User: The target's only tryptophan lies on a strand, against a phenylalanine of my 67-residue minibinder. The target is a DUF3168 domain-containing protein from Aneurinibacillus aneurinilyticus.

Target sequence: MAYTSYIKKTKQRLLVVPAPPTEKNPISTIGVCTYFSGNPTNETFELTITLSEIVVSALGVKEEDAKKQIRDFIQSEYTWNMEAYKNLTFAKSLNRDKGVLQFGIITDVEESEEQ

Starting binder: SKEEAFEYYVKVENEILEKQGKKEIYKEIEKLSDNELSMKPIKVPASPKSKKLMKKVLKEVKKRLLN

Computed backbone of the complex, before any changes:
């Protein structure tokens, strides 16, 4: 079961999707979807960065340690990218046709505090 | 792989956008109060861990962004 939540204040979505059934490891992607019209603006990126810092800190990574890395990763010129950071994997997708910027964190079950 | 996991994540979001469109998404957002967070399931083949993960994230979002 995937889960979604909307945030009225910023008009963003939080989304968690489990890995497809073909994946042996029980990993999930949790992330931020930020919508825009036309081209993404500075606000598009700043809203994404701010919410992504919160999501990363919720996963147990100290925000002050990750702030610059998150910002640089999201603001890069790539429309698709993936990068390991500590025990997490960051991922980015920018789709101009649909008007959505996505930042995702791929994590595994051992980080969910359940045995 | 992690690449497959993120590709699937993107696919799910793309399917939501294709079926609903941004207008319907904005309609659902407008039904919320300013500090309200919803948690809505989307049917996919699933691990039970995704609910706990979203609850953990929503708690921090409410604390840091809405409060």

Reply: All structures and binding effects here come from computation, not measurement. Each trial makes swaps in the incumbent, the best binder so far.

User: Binder L17 touches target Y35, K98 and V100, while binder S38 hydrogen-bonds through its backbone to target S5. Do L17V and S38T together weaken binding?

Reply: No, predicted binding strengthens, making this the incumbent. Valine only grazes those neighbours and threonine keeps the bond. The contacts don't explain the gain, and neither swap can be credited alone.

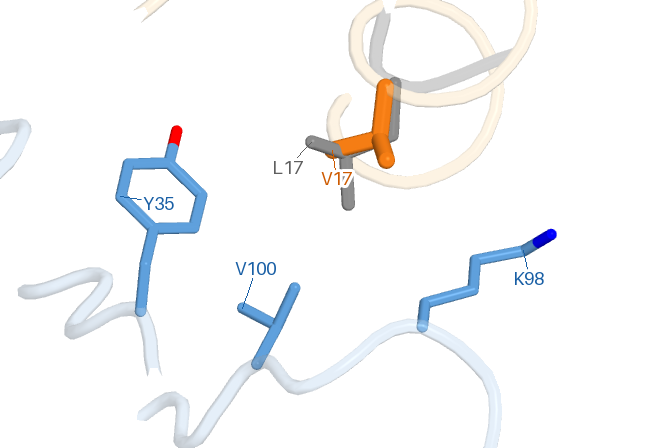
L17V near target Y35, K98 and V100, with the old side chain gray, the new orange and target residues blue. The close-ups each come from a single predicted structure, whose polar contacts are dashed; the text goes by what most predictions agree on, which may be fewer bonds.

User: In the first helix, F6 nestles among target T29, W80, M82, A91, K92, S93 and I106. Is F6V neutral?

Reply: No, it is predicted to be detrimental. Valine reaches only M82, A91 and I106, probably too small to fill this largely hydrophobic patch.

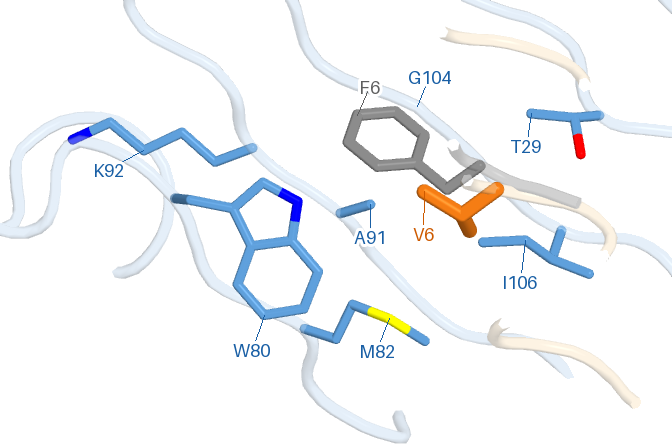
F6V amid target W80, M82, A91 and I106.

User: Binder E3 rests on target M82. E3D would impair recognition: true?

Reply: Not true; modelled recognition holds steady, and the incumbent stays. Aspartate still reaches M82, so the extra length seems unnecessary.

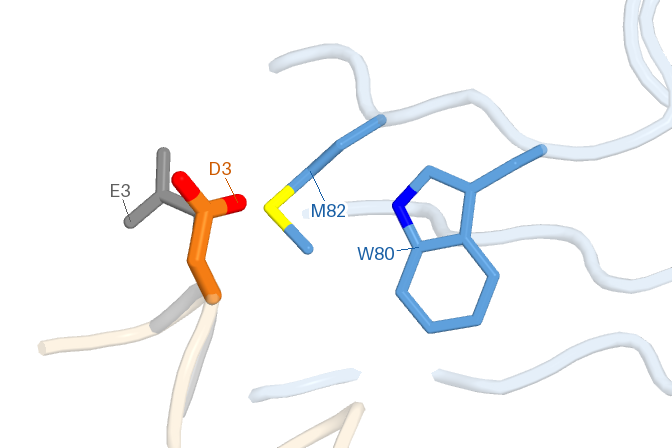
E3D beside target W80 and M82.

User: Loop residue L37 brushes target S5, Y6 and I7. How does L37T fare against the incumbent?

Reply: Worse, by prediction. Threonine no longer reaches I7, and binder D34 loses its salt bridge to target K8. Leucine may help position this loop.

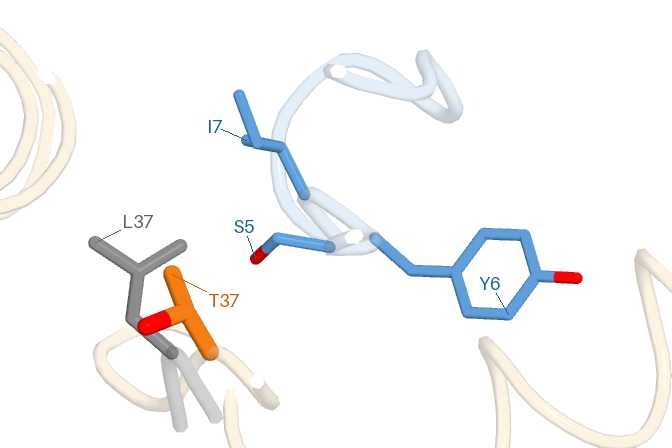
L37T near target S5, Y6 and I7.

User: Binder Y9 covers target L15, V17, T29, I30 and G31, hydrogen-bonding to G31's backbone. Binder I42 pairs backbones with target A2 and touches T4. Does Y9F with I42K help or hurt?

Reply: It hurts predicted binding. Phenylalanine keeps most of the packing but loses the hydrogen bond, and lysine loses the strand pairing. This trial cannot separate their effects.

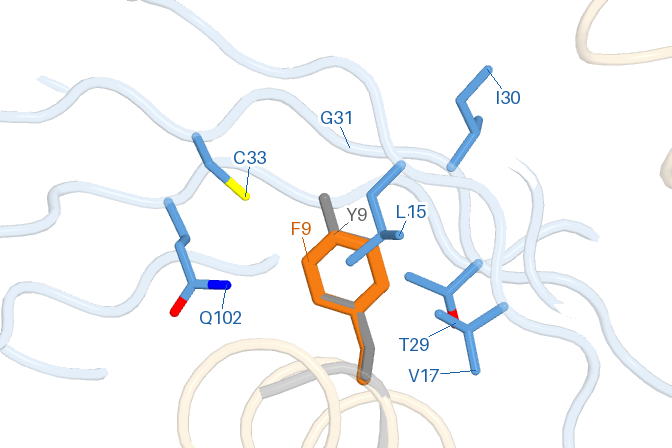
Y9F among target L15, V17, T29 and G31.

User: Binder E13 forms a salt bridge with target R13, hydrogen-bonds to Y35 and touches C33 and Q102. In the third helix, E60 lies against target I54 and A58. My colleague expects E13T with E60W to bind more poorly. Do you?

Reply: Yes, the prediction agrees. Threonine touches L15 and bonds to Q102 but gives up the R13 and Y35 links, while tryptophan lies on S57 and A58. Losing the charge pair is a plausible cause, though either swap could be responsible.

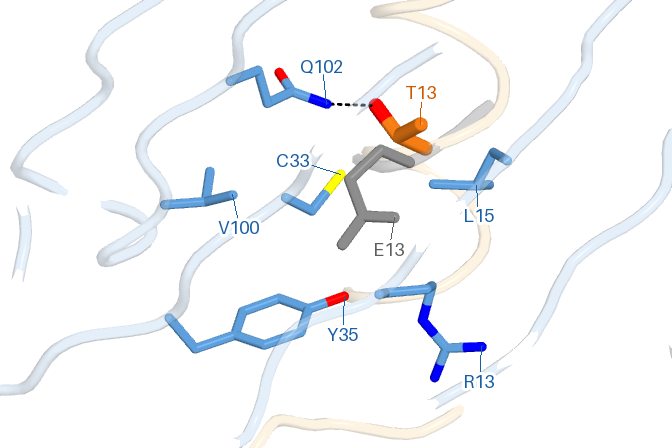
E13T near target R13, L15, Y35 and Q102.

User: Binder N14 touches target K98. Does N14D, combined with Y9F at the ring bonded to target G31, weaken binding?

Reply: No, computed binding is about unchanged, and neither is kept. Aspartate gains a salt bridge to K98, while phenylalanine packs without the hydrogen bond. Either the hydroxyl is dispensable or the bridge compensates.

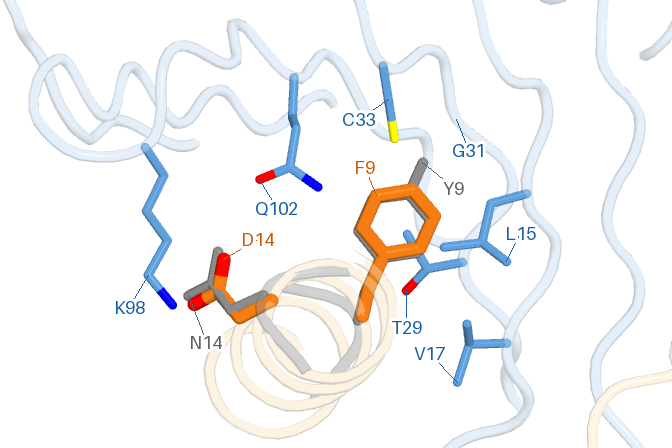
Y9F and N14D with target L15, V17, G31 and K98.

User: Is I42R, on the binder strand lying against target A2 and T4, neutral?

Reply: No, it is unfavorable in the model. Arginine keeps the pairing and adds a hydrogen bond to target Y6, but approaches target R13. Positive charge may be unwelcome here, which would also fit the trial containing I42K.

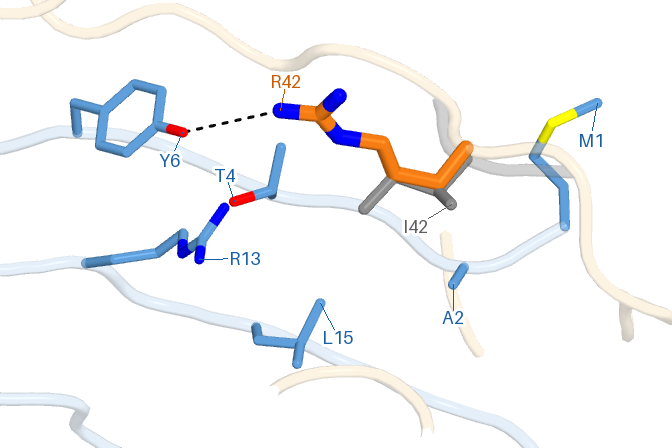
I42R near target A2, T4, Y6 and R13.

User: Loop residue A46 sits on target P18. A46G would impair recognition: true?

Reply: Not true; predicted recognition improves, and this becomes the incumbent. Glycine only skims target M1, P18 and A19, while binder E7 and V10 now reach W80. Added loop freedom may let the binder settle better.

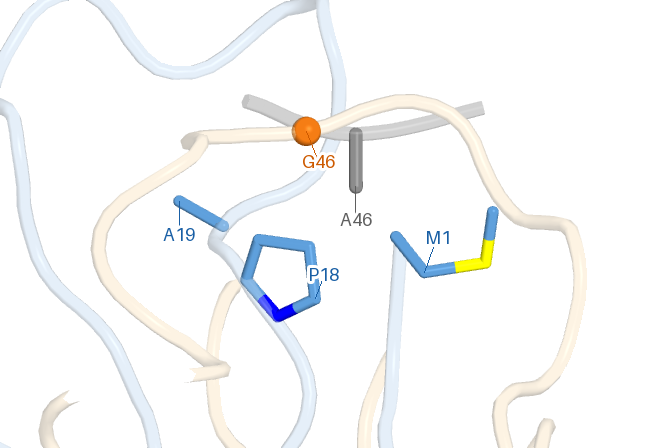
A46G beside target M1, P18 and A19.

User: Next door, S47 lightly touches target M1 and P18. How does S47G compare?

Reply: It is predicted to fare better and takes over as incumbent. Glycine forms a backbone hydrogen bond with target A19, and binder P48 meets target P26. Glycine's wider range of backbone angles probably permits this fit.

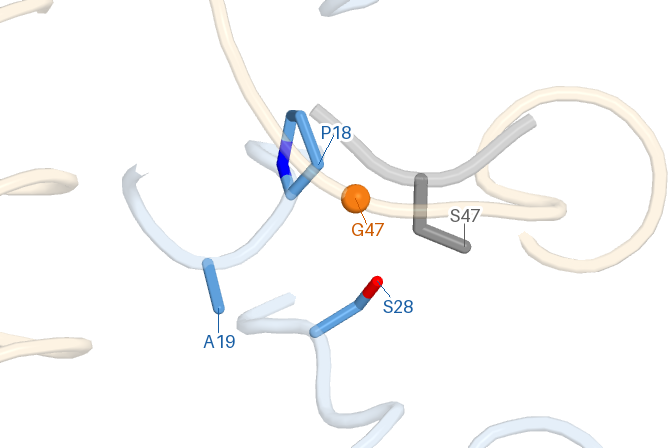
S47G near target P18, A19 and S28.

User: Binder K2 hydrogen-bonds to target T89 and leans on I106. Does K2R help or hurt?

Reply: Neither, in the prediction, so lysine stays. Arginine adds a salt bridge to D108 and bonds to the N87 and I106 backbones. Binder F6 loses touch with target M82 and G104, perhaps offsetting those gains.

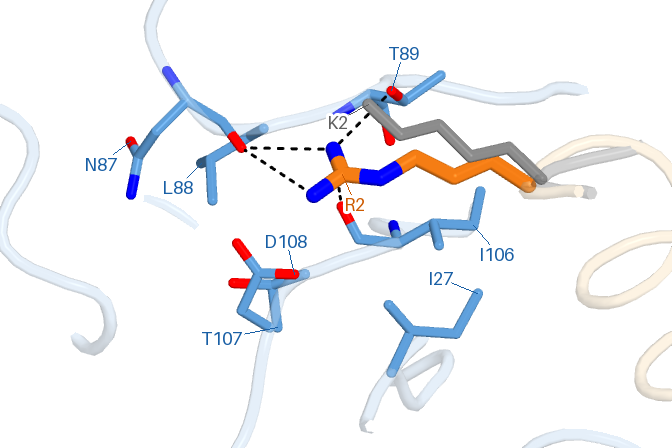
K2R with target N87, T89, I106 and D108.

User: In the second helix, I25 contacts target Y6 and Y35. Is my colleague right that I25H binds more poorly?

Reply: Yes, as modelled. Histidine makes no lasting contact with the target. The two tyrosines probably prefer a nonpolar partner.

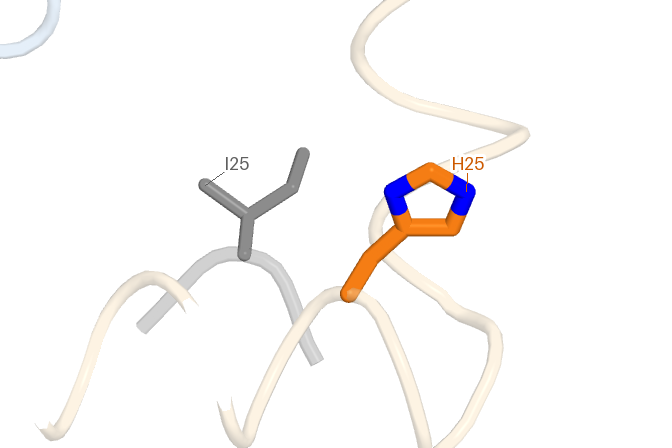
I25H, with the old binder laid onto the new pose and no target residue close enough to draw.

User: Binder E30 has a salt bridge to target K11 and a backbone hydrogen bond to target K8. Does E30Q weaken binding?

Reply: No, expected binding is comparable, and the incumbent stands. Glutamine keeps the backbone bond and drops the bridge, which apparently contributes little.

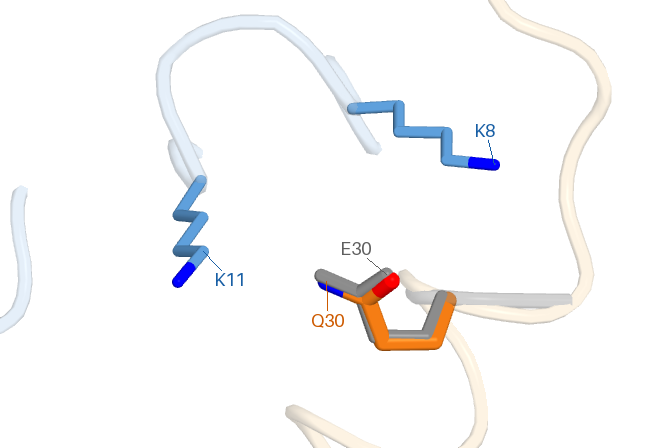
E30Q beside target K8 and K11.

User: Binder Y8 lies across target V17, A19 and P20. Is Y8F neutral when joined with K2R, at the lysine by target T89 and I106?

Reply: Yes, computed as about neutral, and neither is carried forward. Arginine repeats its earlier contacts, and phenylalanine keeps V17 and P20. Since K2R alone is also neutral, this hydroxyl seems optional.

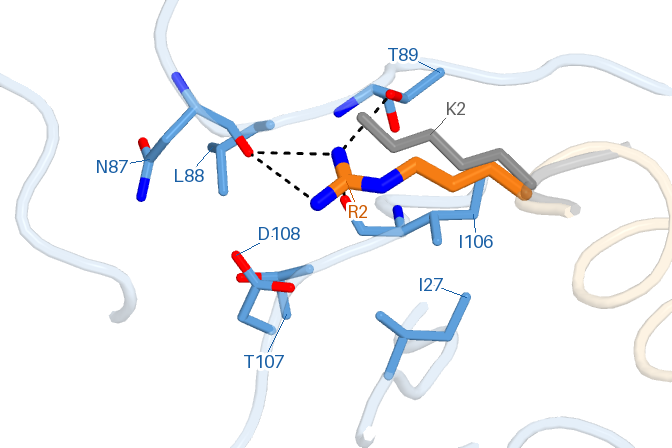
K2R near target N87, T89, I106 and D108.

User: Strand residue P41 fits against target M1 and Y3. P41A would impair recognition: true?

Reply: True, according to the prediction. Alanine keeps Y3 but loses M1. Proline's ring probably supplies both packing and rigidity beside the paired backbones.

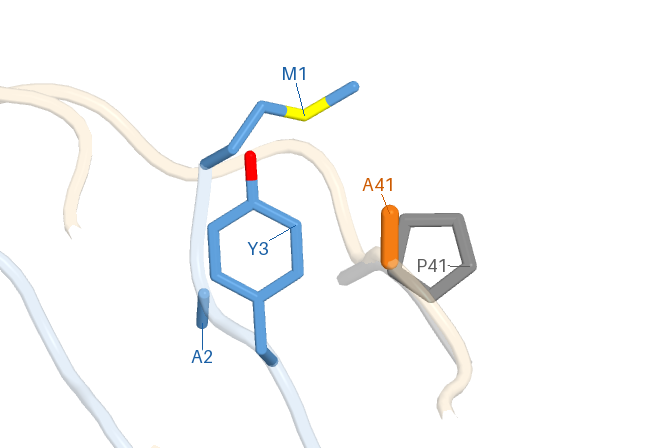
P41A with target M1, A2 and Y3.

User: Binder Y9 now spans target L15, V17, T29, I30, G31 and Q102, bonding to the G31 and V32 backbones. How does Y9P fare?

Reply: Its predicted binding is worse. Proline touches only V17 and T29 and loses both bonds. Unlike phenylalanine, it removes the aromatic surface, and it likely strains the helix too.

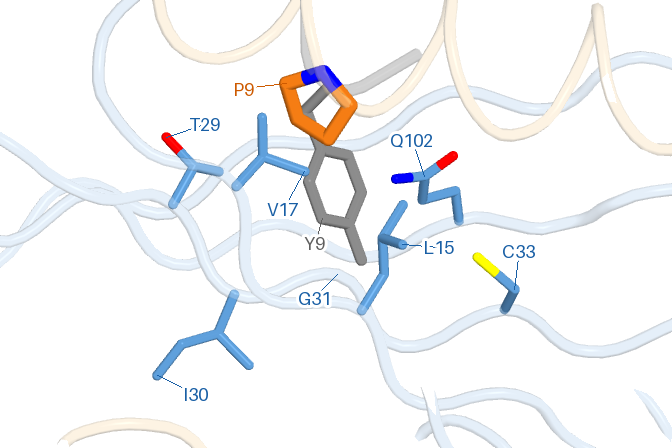
Y9P among target L15, V17, T29, G31 and Q102.

User: Which design is best overall, and what does this target want?

Reply: The best carries L17V, S38T, A46G and S47G, and is predicted to bind far better than the start.

Final binder: SKEEAFEYYVKVENEIVEKQGKKEIYKEIEKLSDNELTMKPIKVPGGPKSKKLMKKVLKEVKKRLLN

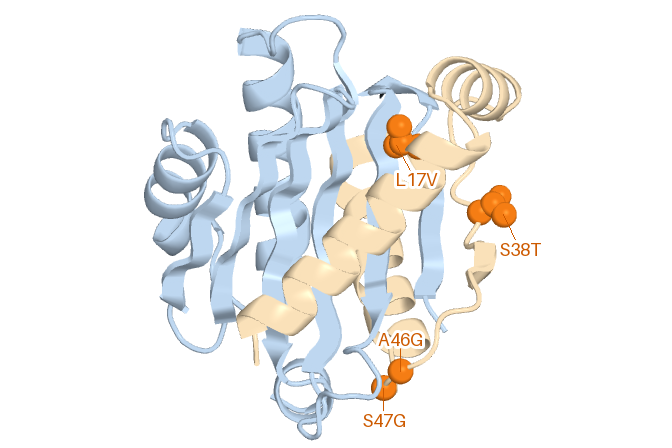
The final complex, with the target pale blue, the binder pale orange and the changed side chains as orange spheres.

The predictions favor aromatic rings at binder position 6, against target W80 and I106, and position 9, over target L15 and V17. They favor nonpolar I25 by target Y6 and Y35, L37 in the loop, and P41 and I42 along the target's first strand. Glycines suit binder positions 46 and 47, near target P18 and A19. Keeping binder E13 opposite target R13 looks prudent, though it is never swapped alone.

Binder positions 2, 3, 8 and 30 tolerate conservative swaps, and an extra salt bridge does not guarantee a gain. The models argue against shrinking the rings at 6 and 9, making 25 or 37 polar, trimming 41 to alanine, or placing positive charge at 42.